User: The target is ribosomal protein L7Ae from Lutispora thermophila.

Target sequence: MLGMAYKAGQVVTGEDTTRNAIRKNRVKLLIIAEDASDNTKKRFINSSVYYNVPYVICLTKIEMSRSLGQKIRSVAGIIDEGIAKYLMNLVENCV

Starting minibinder: SRERLIRILRDALREARRRGRSRLALRIRGIITALAMNEEDEEEEEARKVIRAAIRNAREVLRELESQ

Predicted structure:
Amino acid sequence: MLGMAYKAGQVVTGEDTTRNAIRKNRVKLLIIAEDASDNTKKRFINSSVYYNVPYVICLTKIEMSRSLGQKIRSVAGIIDEGIAKYLMNLVENCV
Amino acid sequence: SRERLIRILRDALREARRRGRSRLALRIRGIITALAMNEEDEEEEEARKVIRAAIRNAREVLRELESQ
């Protein structure tokens, strides 16, 4: 599901790209990898709160890369409201 | 006081989870985390900006939870 959403432009990845998308209010849900560095987690948690974007810490970098069909990534921003809503309901017990 | 706000937000988090309000619960959790993470750095301008935003967002989520 995430891999196809990524190809359709409904998911962004990469720290700089995702940070810019958050600033532009494009991201409806932020996913931060469980094994992201503490500095990465702090930067993105702070950004998510500043721009009022919900986040979860879920998936390892490897699991995220497999789901997206991409190289190793620390963060992913879900652009699509419907996909974000679906994922938020799936992971509510993880937060 | 920040400590009291965090206690209020923890109660609100439990309520949002009980009601199945997943987006609201994630927002509340994020606010609590941001307040805790920036406590030691509150003299920095970037930390102060995040703390101000967290307090503003806290007021909004508490109002939203009470309205339902």

Model: All structures and binding outcomes here are computer predictions, not measurements.

User: What do A34→Y and N57→Y do to the binder?

Model: The mutant ranks worse than the starting design, which remains the template. Y34, on helix 2, extends alanine's contact with target V49 to I45. Y57, on helix 3, trades a hydrogen bond to the target's V49 backbone for one to the Y50 backbone. Other contacts shift both ways, including the loss of binder N38's hydrogen bond to target N46, so the bulky rings may unsettle the fit.

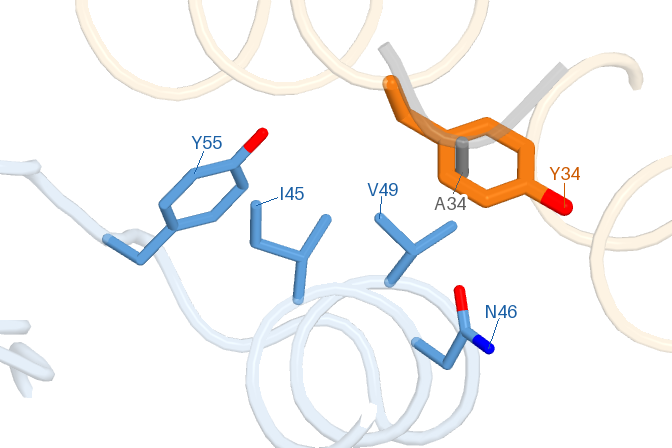
A34→Y, with the old side chain in gray, the new in orange, and target I45, N46, V49 and Y55 in blue. Each close-up shows one of several predicted models, with close polar atoms joined by dashes; the description keeps to bonds found in a majority of the models.

User: What about L26→F with R56→H?

Model: Binding is predicted to be worse. L26, on helix 2, nestles against target P54, V56 and M88, whereas phenylalanine loses P54, perhaps because a flat ring fits less well. On helix 3, R56 only grazes target Y50 and histidine makes no lasting contact.

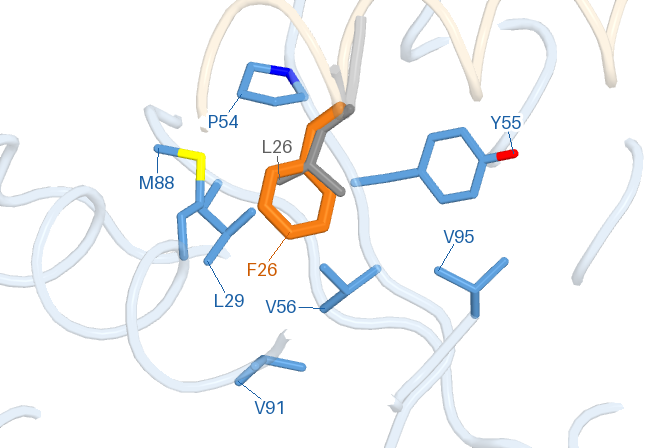
L26→F beside target P54, V56 and M88.

User: And S22→V with M37→F?

Model: The modelled interaction gets weaker. Both sit on helix 2. Valine keeps serine's contact with target M88 but, lacking a hydroxyl, gives up hydrogen bonds to N89 and E92, a plausible cost. F37 lies against target K42 and I45, as methionine does.

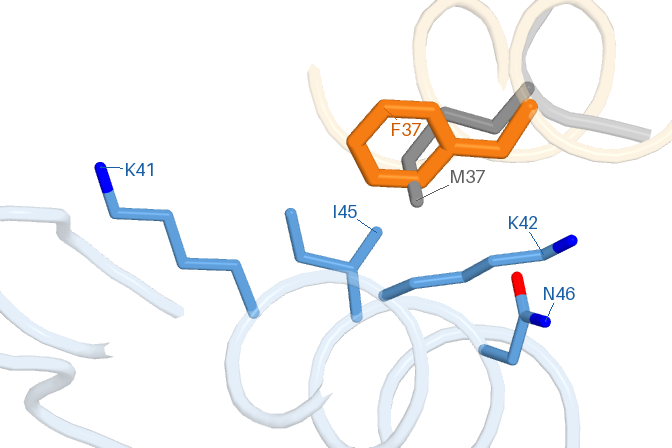
M37→F beside target K42 and I45.

User: How do A34→L and A53→L fare?

Model: They rank far worse, with no reliable binding arrangement. In the template, these alanines rest against target V49 and Y50, respectively. Larger side chains may hold the helices away from that surface, though either swap could be responsible.

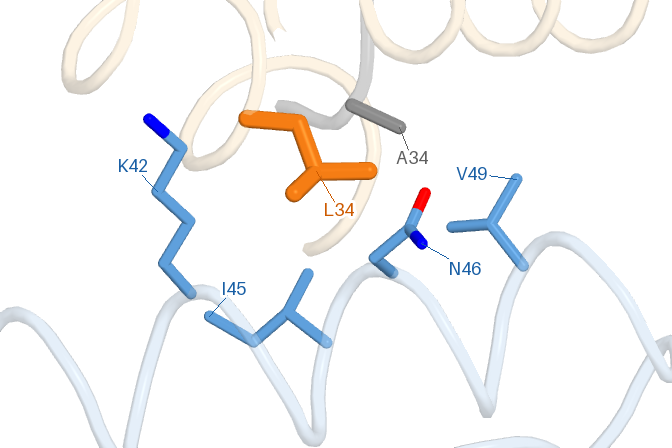
A34→L near target I45, N46 and V49.

User: What happens with L26→P and R27→V?

Model: Predicted binding is much worse, and the binder's placement becomes uncertain. The swaps remove the leucine that meets target P54, V56 and M88 and the arginine that hydrogen-bonds to target N52. Proline also lacks a backbone NH and may distort helix 2.

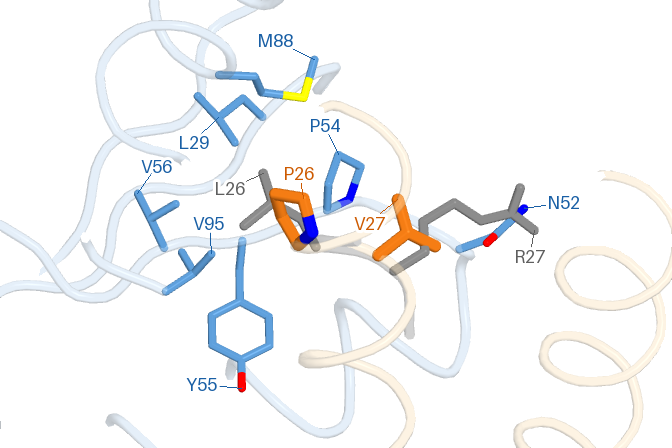
L26→P and R27→V, overlaid on the template's pose, near target N52, P54, V56 and M88.

User: How about R27→H with M37→Y?

Model: This mutant ranks worse. H27 replaces the hydrogen bond to target N52 with packing against N52 and P54, while binder R23 loses touch with P54. Y37 retains target K42 and I45. Both mutants with a ring at 37 fall behind, but each carries another swap.

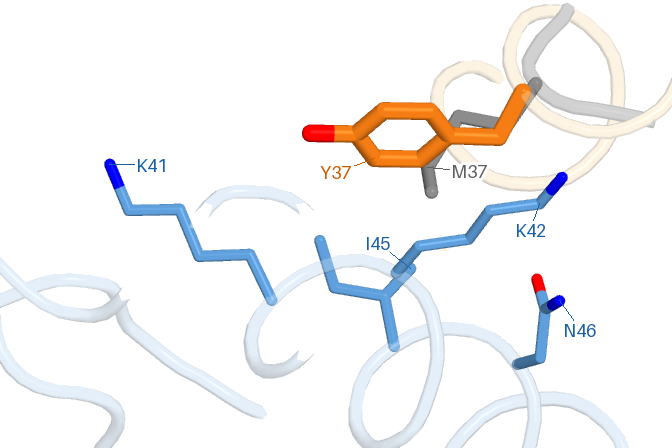
M37→Y beside target K42 and I45.

User: And L26→M with A34→E?

Model: The modelled interaction gets far weaker, and no dependable pose emerges. Methionine is a hydrophobic, though more flexible, substitute for L26 at target P54, V56 and M88. Glutamate brings bulk and charge where A34 meets nonpolar target V49, which may be the greater problem.

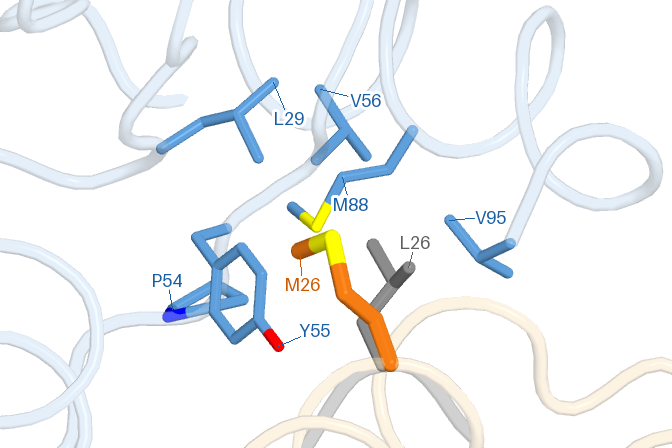
L26→M, overlaid on the template's pose, near target P54, V56 and M88.

User: What do R23→V and V50→N give?

Model: They are predicted to bind worse. On helix 2, the shorter V23 keeps target M88 but no longer reaches P54. On helix 3, N50 still leans on target N46, though with a polar group replacing a hydrophobic one. The contacts don't settle which matters.

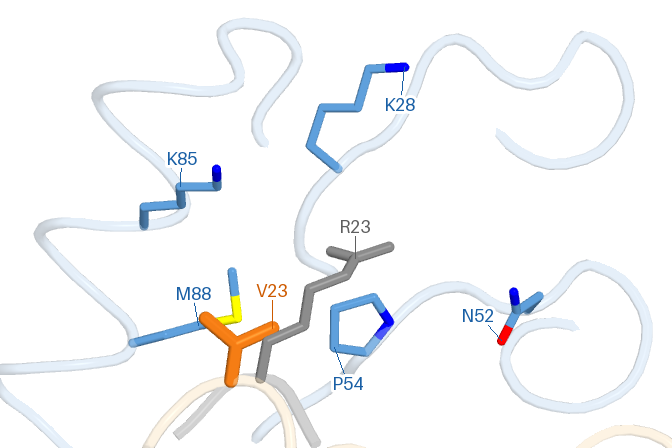
R23→V near target P54 and M88.

User: What about L5→F with I6→A?

Model: The mutant ranks better and becomes the template. Both positions lie on helix 1, without sustained target contact before or after, and binder R23 even loses target P54. The contacts don't explain the gain, which might come from the binder's internal packing.

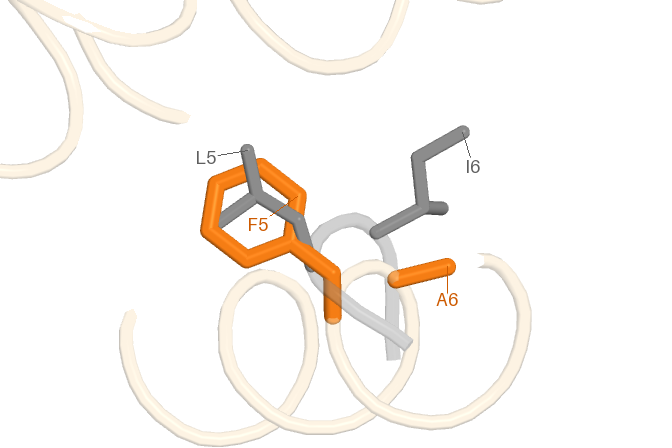
L5→F and I6→A, with no target residue close enough to show.

User: How do T33→R and D41→E do?

Model: They rank far below the new template, with no trustworthy pose. T33, on helix 2, sits against target I45, where a long, charged arginine may fit poorly. D41, in a loop, forms a salt bridge with target K42; glutamate keeps the charge but changes its reach.

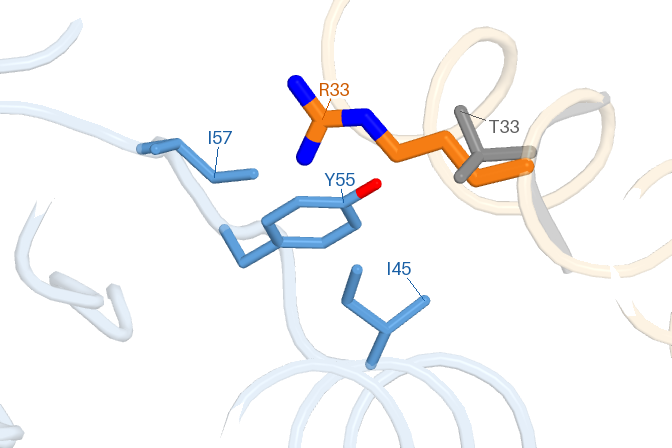
T33→R, overlaid on the template's pose, near target I45, Y55 and I57.

User: And A25→L with R27→L?

Model: This pair is predicted to bind far worse, leaving the arrangement unresolved. A25, on helix 2, only brushes target E92, while R27 hydrogen-bonds to target N52. Leucine adds bulk at one site and removes hydrogen bonding at the other, and this mutant cannot separate the two.

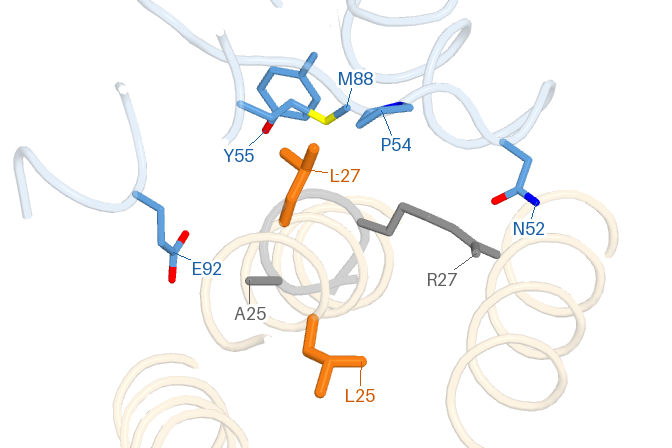
A25→L and R27→L, overlaid on the template's pose, near target N52, P54 and E92.

User: What comes of A25→H with R29→A?

Model: The modelled interaction weakens. H25 loses alanine's faint contact with target E92. In the template, R29 reaches from helix 2 to hydrogen-bond with the backbone of target Y55, on a strand. Alanine only skims that residue, so the missing bond is a plausible cause.

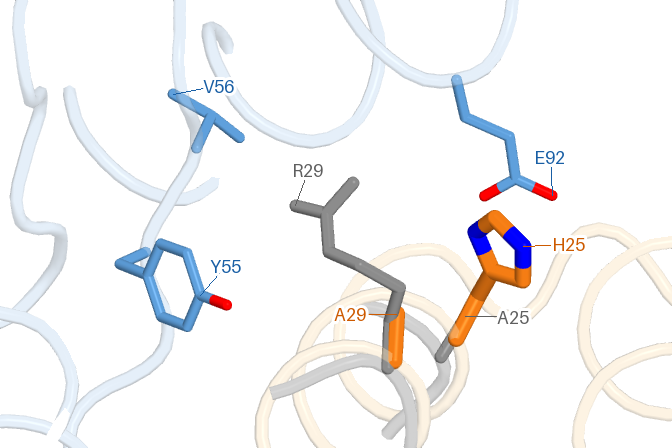
A25→H and R29→A near target Y55, V56 and E92.

User: How about R23→K with M37→P?

Model: The mutant ranks far worse and cannot be placed reliably. Lysine preserves the charge and much of the length of R23, which rests on target M88. Proline seems the likelier problem, since it removes methionine's reach to target K42 and I45 and may disrupt helix 2.

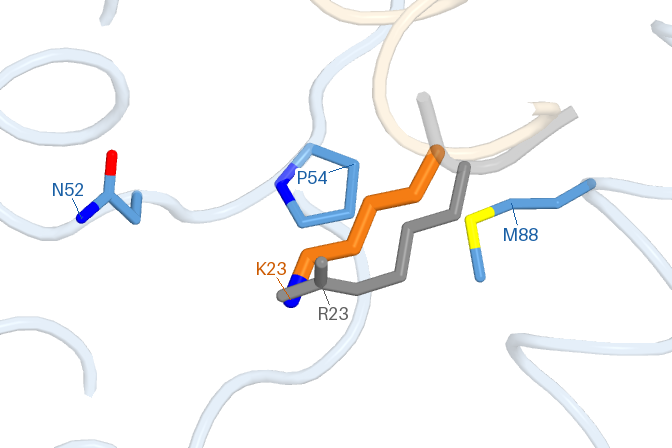
R23→K near target N52, P54 and M88.

User: What do I8→N and R27→L do?

Model: They are predicted to bind far better, and both join the template. Position 8, on helix 1, has no stable target contact with either residue. L27 exchanges arginine's hydrogen bond to target N52 for packing along the N52, V53 and P54 loop, whose nonpolar surface plausibly suits leucine. This casts suspicion on A25→L in the earlier pairing, although I8→N may also contribute here.

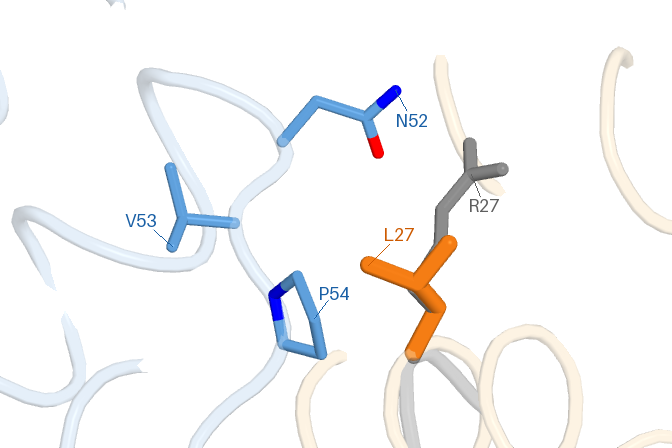
R27→L beside target N52, V53 and P54.

User: And D11→Q with G20→I?

Model: Predicted binding gets much worse, with no convincing pose. Neither D11, on helix 1, nor G20, in the following loop, regularly touches the target, so contacts offer no explanation. Glycine may permit a turn that branched isoleucine resists.

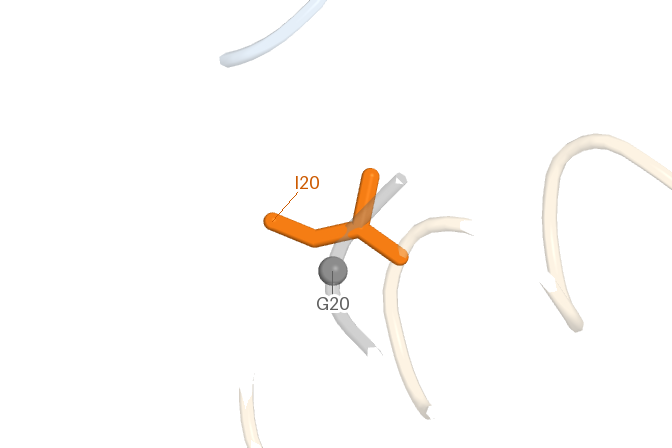
G20→I, overlaid on the template's pose, with no target residue close enough to show.

User: What about T33→R with A54→G?

Model: It ranks far worse, again without a reliable arrangement. A54 only just meets target V49, and glycine may loosen helix 3. Both mutants carrying R33 lose their pose, suggesting that arginine is a poor replacement for threonine against target I45, though it is never tested alone.

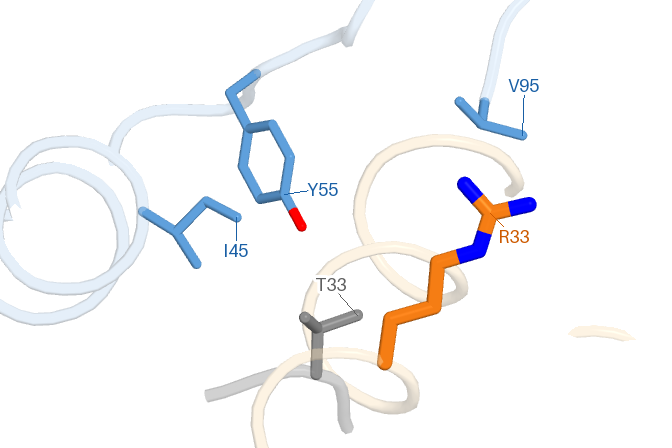
T33→R, overlaid on the template's pose, near target I45, Y55 and V95.

User: Which design ranks best overall?

Model: The one carrying L5→F, I6→A, I8→N and R27→L. It ranks far better than the start, and its interface is predicted with confidence.

Final sequence: SRERFARNLRDALREARRRGRSRLALLIRGIITALAMNEEDEEEEEARKVIRAAIRNAREVLRELESQ

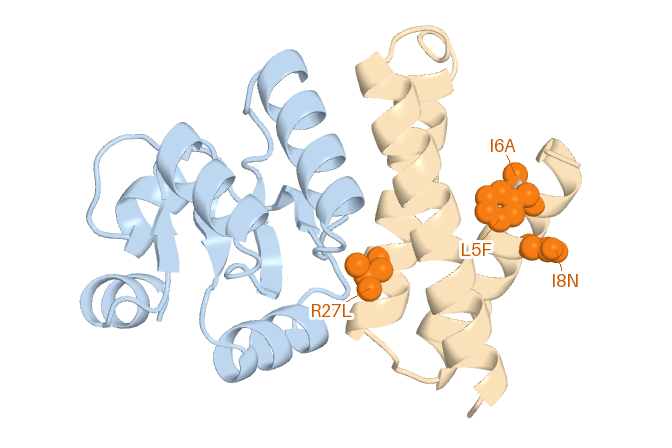
The final complex, with the target in pale blue, the binder in pale orange and the changed side chains as orange spheres.

User: What does this target want from a binder?

Model: The predictions favor hydrophobic packing from helix 2 around target P54: binder L26 against P54, V56 and M88, and L27 along N52, V53 and P54. Nearby, binder R23 rests on M88. Toward the target's helix, they favor compact side chains, with binder T33 on I45, A34 on V49, V50 on N46 and A53 on Y50, plus flexible M37 across K42 and I45.

Polar partners complete the modelled interface. Binder S22 hydrogen-bonds to target N89, R29 to the Y55 backbone, N38 to N46 and N57 to the V49 backbone, while D41 pairs with target K42.

Designs rank worse with proline in helix 2, arginine at 33, rings at 26 or 37, larger residues at 25, 34 or 53, or isoleucine at 20. Every swap comes paired with another, so these cautions are inferences. Helix 1 also deserves attention, since both improved mutants alter it at positions with no lasting target contact.